# Side-chain swaps in a minibinder against a Bhargavaea DUF600 family protein

Target, a DUF600 family protein from Bhargavaea: MTDEKLKVSDQQITDTVIEMIPVKWTLVKLYAEMWDDFSTIYFYYFPDNGAEPVLSLSISRLFEVDRDEYTRLKRRLRKQIEQLQDVFMANGQELWTNFTFILHSDGEFTIDYSYEDLSDLDPVEKRERWEARHIQ

Starting minibinder: QNSNGGRVIKFKPYEKSPGEYYVDMFVLIDGEFKFVKRYKLTERQFKTFLAYAKLLDPENLEDLLEQFKKKNEEAEKQ

Computed backbone of the complex, before any changes:
Amino acid sequence: MTDEKLKVSDQQITDTVIEMIPVKWTLVKLYAEMWDDFSTIYFYYFPDNGAEPVLSLSISRLFEVDRDEYTRLKRRLRKQIEQLQDVFMANGQELWTNFTFILHSDGEFTIDYSYEDLSDLDPVEKRERWEARHIQ
Amino acid sequence: QNSNGGRVIKFKPYEKSPGEYYVDMFVLIDGEFKFVKRYKLTERQFKTFLAYAKLLDPENLEDLLEQFKKKNEEAEKQ
Repeated sequence: MTDEKLKVSDQQITDTVIEMIPVKWTLVKLYAEMWDDFSTIYFYYFPDNGAEPVLSLSISRLFEVDRDEYTRLKRRLRKQIEQLQDVFMANGQELWTNFTFILHSDGEFTIDYSYEDLSDLDPVEKRERWEARHIQ
Repeated sequence: QNSNGGRVIKFKPYEKSPGEYYVDMFVLIDGEFKFVKRYKLTERQFKTFLAYAKLLDPENLEDLLEQFKKKNEEAEKQ
């Protein structure tokens, strides 16, 4: 079942994101952008104590985490997101280029897919645009 | 920044000649940057690397280069 494969894929992504966060949190907002020969994936988590949201790309620098294990989790997350896109491809659906994933600590989540061609937008501008909409 | 024990990595992107794009990776070992690896990139990959170098720290740039390497190897095998 196509919906069952999507549900499994969503749960795998959720489980990996939870494992990557070293502290208690209330909310995660993740951005994934997929291209033919690379992807860029990052998230912010919102600590449960009200502190400023923390960028996933900074976790290994900010915390005493096993760097090899964190790298392995990042690779796993990328594979799971590639697999999610593979489900859309296998169904003959239009392929999204990026999505925003919002995860609550109770396990509820939403995914907002976008099909915009972002190839001409500078990565810094893409990050700033996304942050302005979701983090600021 | 290195107080948390991560590797210190430096990248040197260069165009050797038109159509020949490379990124050299160096790691600080015993007080000296030592050459570790050379990535050969397409023009699109090279421009992408330069663009993301403004945003990503070295560990995440290494990941980007490894993605390019894997894709290029797959294309060569057909």

All structures and binding effects were computed with a model, and none was measured.

## Contacts along the binder's helices

The first design put leucine in place of binder Gln67, which had packed against target Phe38 and Arg78 and hydrogen-bonded to Arg78 and the Ser39 backbone. The modelled interface deteriorated sharply. The binder shifted, leaving leucine against target Asp37 and Phe38. The site probably needed hydrogen bonds that a hydrocarbon side chain cannot make.

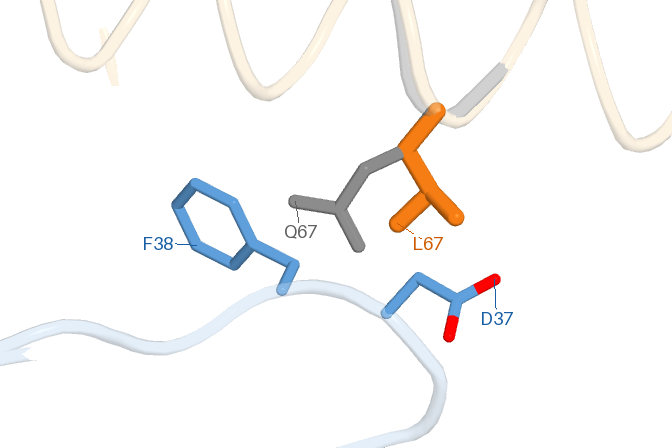
Leucine in place of binder Gln67 near target Asp37 and Phe38, with the old binder overlaid on the new pose (old side chain gray, new orange, target residues blue). In every panel, a dashed line is a polar contact in that particular model; a bond that most other predictions lack is treated as absent in the text.

Next came leucine in place of binder Tyr52 and tryptophan in place of Lys54. The tyrosine had rested on target Phe38, Thr40 and Pro123, while the lysine paired with Asp122 and touched Val124. A large deterioration of the modelled interface followed. No reliable pose emerged, so the two swaps could not be told apart.

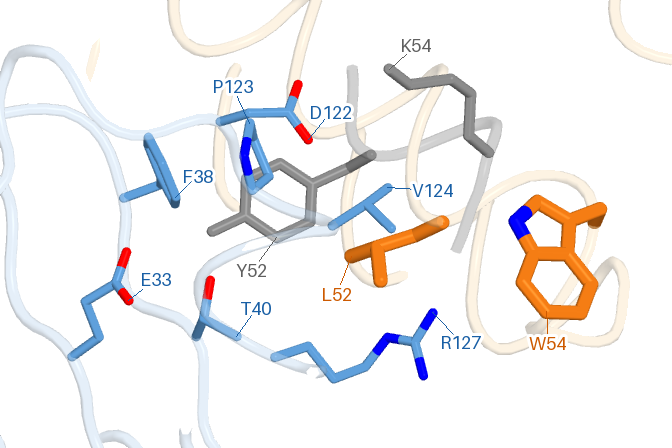
Leucine and tryptophan in place of binder Tyr52 and Lys54, with target Phe38, Thr40, Asp122, Pro123 and Val124.

Tryptophan was then tried in place of both binder Asn60, which touched target Leu57 and hydrogen-bonded to Lys74, and Gln67, the partner of target Phe38, Ser39 and Arg78. Again the modelled interface deteriorated badly. In a shifted pose, binder Trp60 only grazed the target, while Trp67 met target Trp35, Asp37 and Phe38. The bulky rings seemed poor substitutes for the amides' hydrogen bonds.

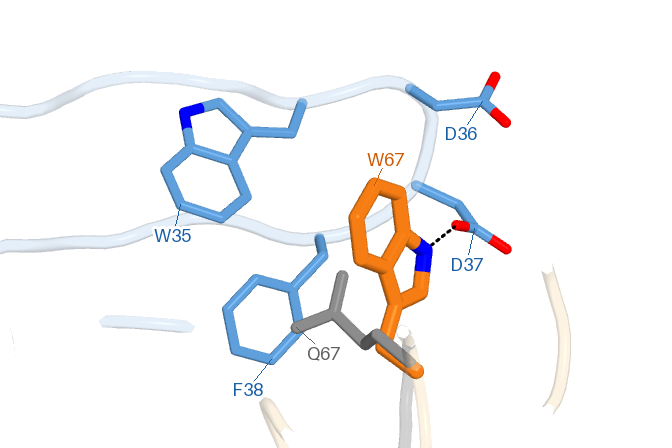
Tryptophan in place of binder Gln67 beside target Trp35, Asp37 and Phe38, with the old binder overlaid.

Another design had glutamate in place of binder Leu55, which lay against target Pro123, Val124 and Arg127, and leucine in place of Phe68, which covered target Asp37 and Phe38. The modelled interface deteriorated greatly. The binder could not be placed with confidence, perhaps because two hydrophobic contacts had been disturbed at once.

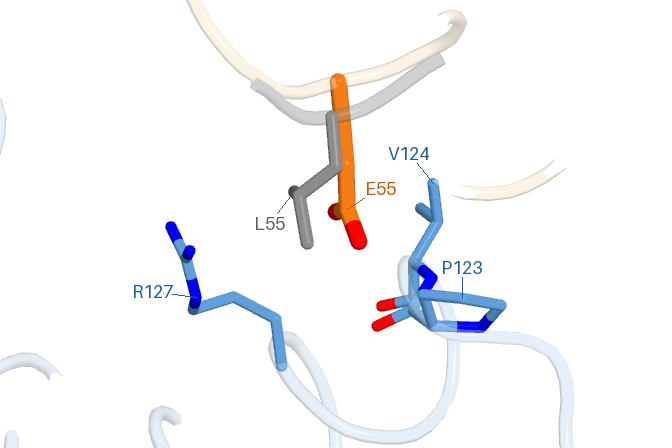
Glutamate in place of binder Leu55, laid onto the earlier pose beside target Pro123, Val124 and Arg127.

## The binder's loops and neighbouring contacts

Isoleucine in place of binder Asn4, a loop residue that brushed target Arg61 and Arg67, left the modelled interface essentially unchanged. The new side chain found no lasting partner, and the starting sequence remained the working design.

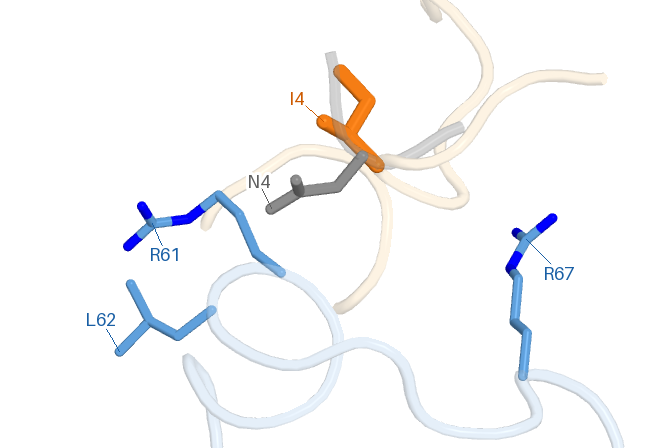
Isoleucine in place of binder Asn4, with target Arg61, Leu62 and Arg67.

Isoleucine in place of binder Asp57, which only skimmed target Leu57, was combined with tyrosine in place of Asp63, which formed a salt bridge with target Arg78. The modelled interface deteriorated steeply. There was no dependable pose to inspect, but removing two acids near a basic surface may have been costly.

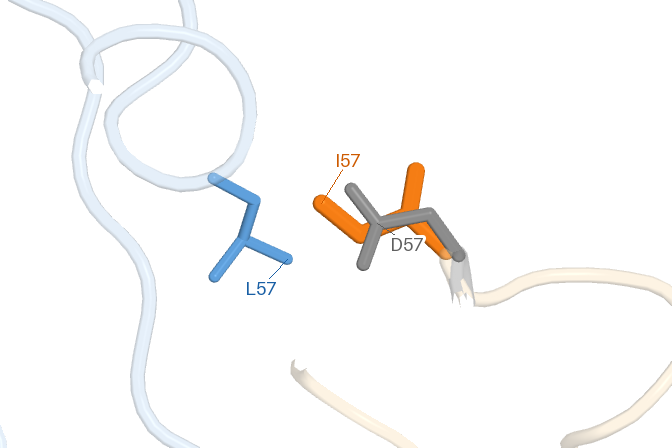
Isoleucine in place of binder Asp57, laid onto the earlier pose near target Leu57.

The next design carried lysine in place of binder Glu15, a strand residue without steady target contact, and glutamate in place of Leu55, the neighbour of target Pro123, Val124 and Arg127. The result was a severe deterioration of the modelled interface. Binder Lys15 found no partner, while Glu55 paired with target Arg127 but lost Pro123 as the pose moved. Both designs containing Glu55 thus suggested a preference for nonpolar packing here, although neither isolated the swap.

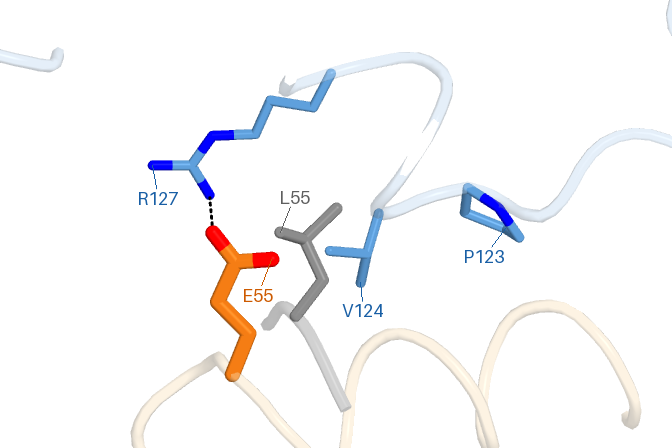
Glutamate in place of binder Leu55, with target Pro123, Val124 and Arg127.

Tyrosine in place of binder Gly6, which scarcely reached target Arg67, accompanied tryptophan in place of Asn60, the partner of target Leu57 and Lys74. The modelled interface deteriorated. Tyrosine settled on target Arg61 and tryptophan on Thr40 and Leu57, but this packing apparently did not make up for the lost hydrogen bonds from binder Asn60 to target Lys74 and from binder Gln45 to target Asp37.

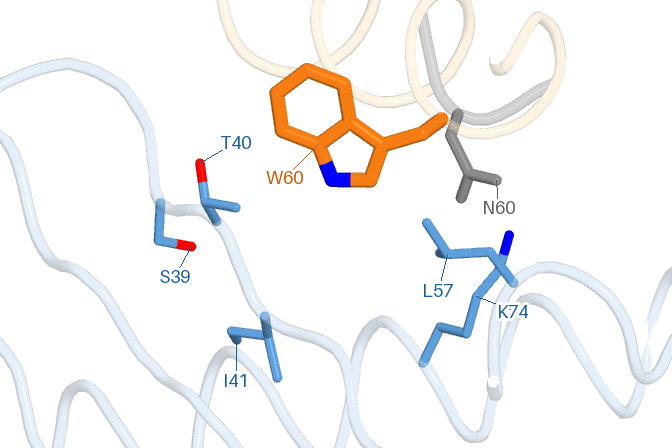
Tryptophan in place of binder Asn60, with target Thr40, Leu57 and Lys74.

With tryptophan in place of binder Gln1, which had no persistent target contact, the modelled interface stayed about level. The ring made no steady contact either, and the swap was not kept.

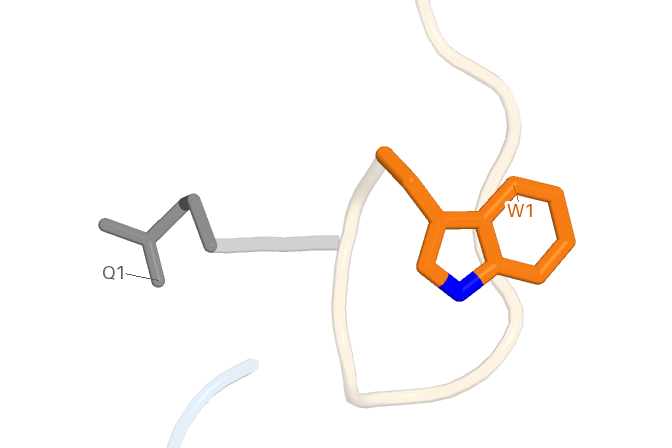
Tryptophan in place of binder Gln1, with the old binder overlaid and no target residue near enough to draw.

## The surface around target Arg78

Glutamate was placed on the second helix in place of binder Lys70, which had no stable partner on the target. The modelled interface improved, and this became the working design. Binder Glu70 formed salt bridges with target Arg75, Arg78 and Lys79, so reversing the charge probably turned repulsion into attraction. Binder Asp63 also switched from target Arg78 to Lys74.

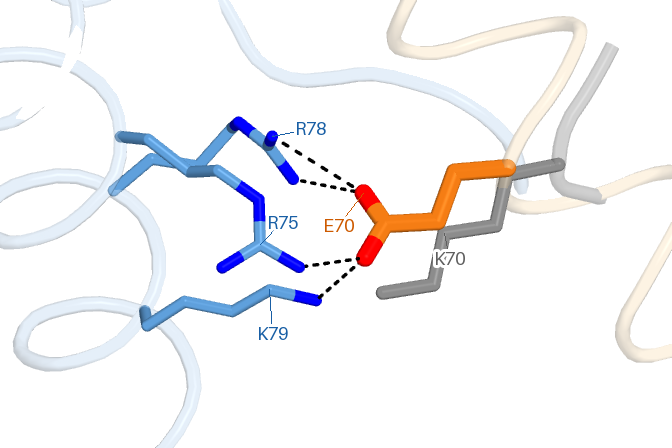
Glutamate in place of binder Lys70, with target Arg75, Arg78 and Lys79.

To this were added isoleucine in place of binder Thr48, which touched target Phe38, and glutamate in place of Gln67, which touched target Phe38 and Arg78 and bonded to the Ser39 backbone. The modelled interface improved further, and both swaps were carried forward. Isoleucine offered target Phe38 a more hydrophobic surface. Glutamate preserved the glutamine's contacts, added a hydrogen bond to target Ser39 and set a negative charge near Arg78. Either swap could have supplied the gain.

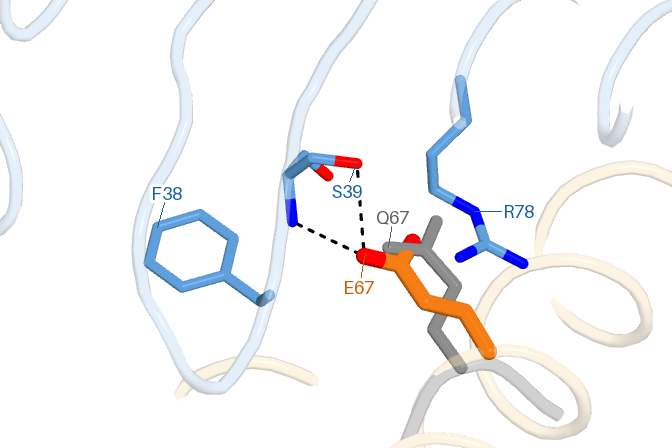
Glutamate in place of binder Gln67, with target Phe38, Ser39 and Arg78.

## Target Ser39, Thr40 and the surrounding rim

Alanine in place of binder Glu59, which paired with target Arg67, was tested with lysine in place of Asn60, which bonded to target Lys74 and the Leu57 backbone. This time the modelled interface deteriorated. Alanine touched target Leu57, and lysine hydrogen-bonded to Thr40 and the Ser39 backbone. The likely cost lay in giving up the original polar contacts, along with the salt bridge from binder Asp63 to target Arg67.

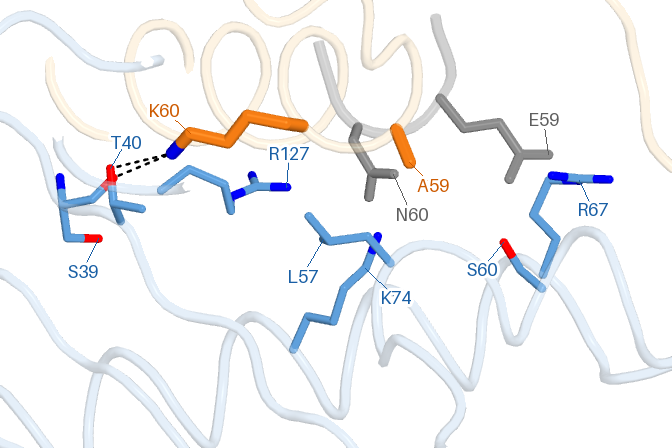
Alanine and lysine in place of binder Glu59 and Asn60, with target Ser39, Thr40, Leu57, Arg67 and Lys74.

On the first helix, glycine went in place of binder Ala51, which touched target Pro123, and lysine in place of Tyr52, which now lay on target Thr40 and Pro123. An improvement in the modelled interface made this the new working design. Glycine had little contact, but lysine retained the tyrosine's packing partners and hydrogen-bonded to target Thr40 and the Ser39 backbone. Its long chain and amine tip plausibly suited this partly polar site, though the glycine's share remained unknown.

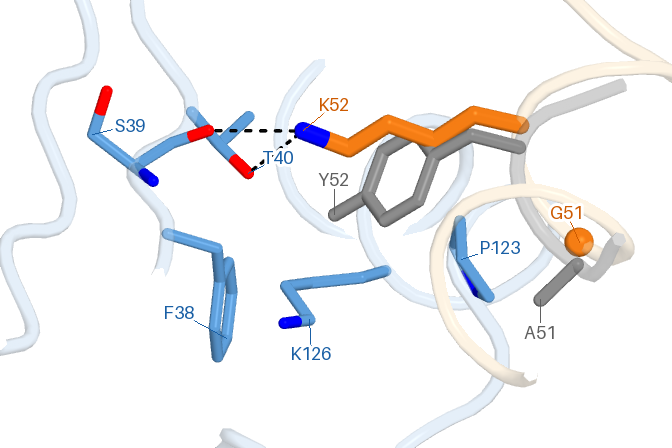
Glycine and lysine in place of binder Ala51 and Tyr52, with target Ser39, Thr40 and Pro123.

Aspartate in place of binder Lys52 and isoleucine in place of Glu67 changed two residues that hydrogen-bonded to target Ser39, the lysine also engaging Thr40 and Pro123 and the glutamate Arg78. The modelled interface deteriorated. Aspartate retained only target Pro123 and isoleucine only Arg78, so the missing hydrogen bonds were the probable cause.

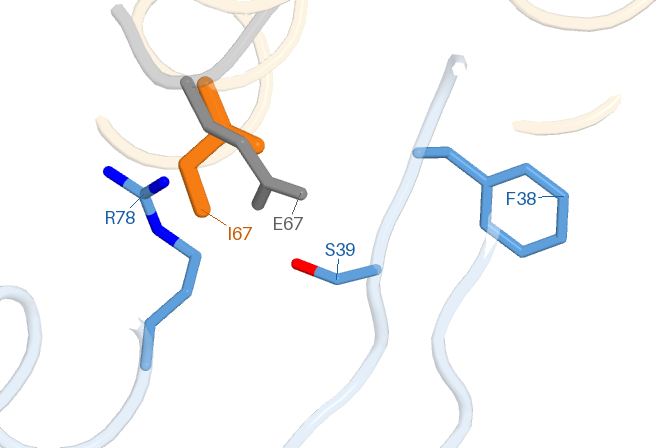
Isoleucine in place of binder Glu67, with target Phe38, Ser39 and Arg78.

Methionine in place of binder Asn4, then in faint contact with target Ser60 and Arg61, made no appreciable difference to the modelled interface. Like isoleucine earlier, it gained no steady contact and was not retained.

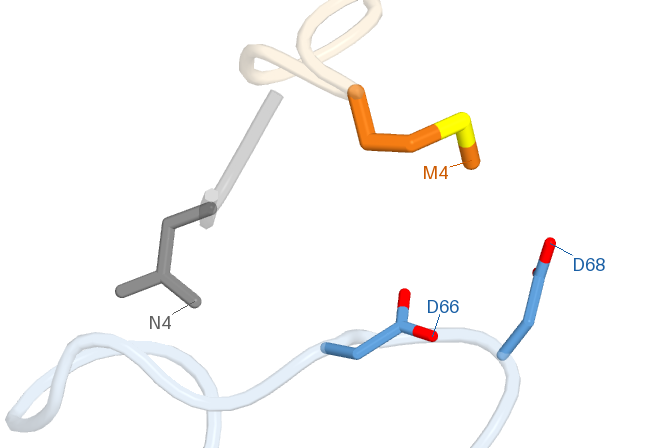
Methionine in place of binder Asn4, with the old binder overlaid and target Asp66 and Asp68 drawn.

A further design had proline in place of binder Glu67, the partner of target Ser39 and Arg78, and arginine in place of Lys71. That lysine had packed on target Asp37 and Phe38, bonded to the Trp35 backbone and paired with Glu82. The modelled interface deteriorated heavily. Arginine kept most of these contacts and bonded to target Ser39 and the Asp36 backbone. Proline lost the bonds to target Ser39 and may have distorted the helix, making it the likelier cause.

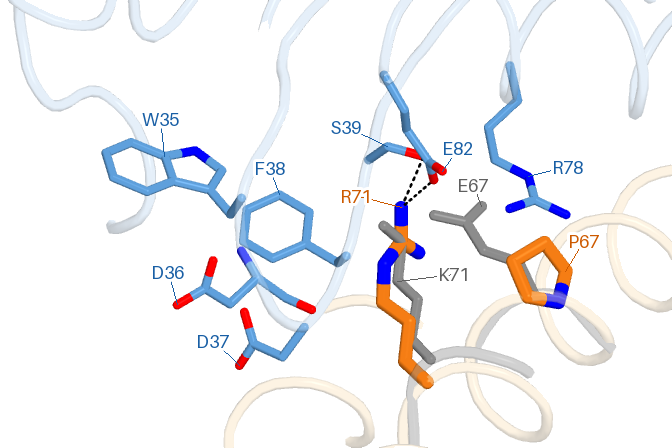
Proline and arginine in place of binder Glu67 and Lys71, with target Asp37, Phe38, Ser39, Arg78 and Glu82.

## What the target wants from a binder

The best design carried Ile48, Gly51, Lys52, Glu67 and Glu70, and its confidently modelled interface was greatly improved over the start.

Final minibinder: QNSNGGRVIKFKPYEKSPGEYYVDMFVLIDGEFKFVKRYKLTERQFKIFLGKAKLLDPENLEDLLEEFKEKNEEAEKQ

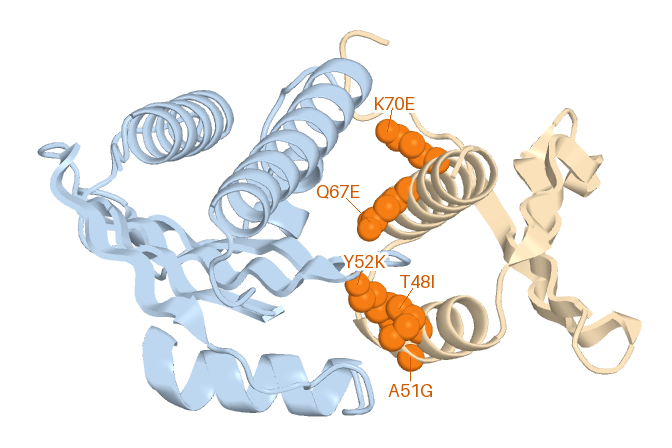
The final complex, with the target pale blue, the binder pale orange and side chains that differ from the start as orange spheres.

The predictions favored hydrophobic cover for target Phe38, supplied by binder Ile48 and Phe68, and for target Pro123 and Val124, supplied by binder Leu55. Target Ser39 and Thr40 were best served by long hydrogen-bonding side chains, lysine at binder position 52 and glutamate at 67. The target's basic surface called for acids, most clearly binder Glu70 against target Arg75, Arg78 and Lys79. Binder Glu59, Asp63 and the small polar Asn60 engaged target Arg67 and Lys74, while binder Arg44, Gln45 and Lys71 held target Asp37.

The predictions argued against nonpolar residues or proline at binder position 67, tryptophan or lysine at 60, glutamate at 55, and leucine or aspartate at 52, although most of these were tested only in paired swaps. Hydrophobic swaps at binder positions 1 and 4 brought no predicted benefit.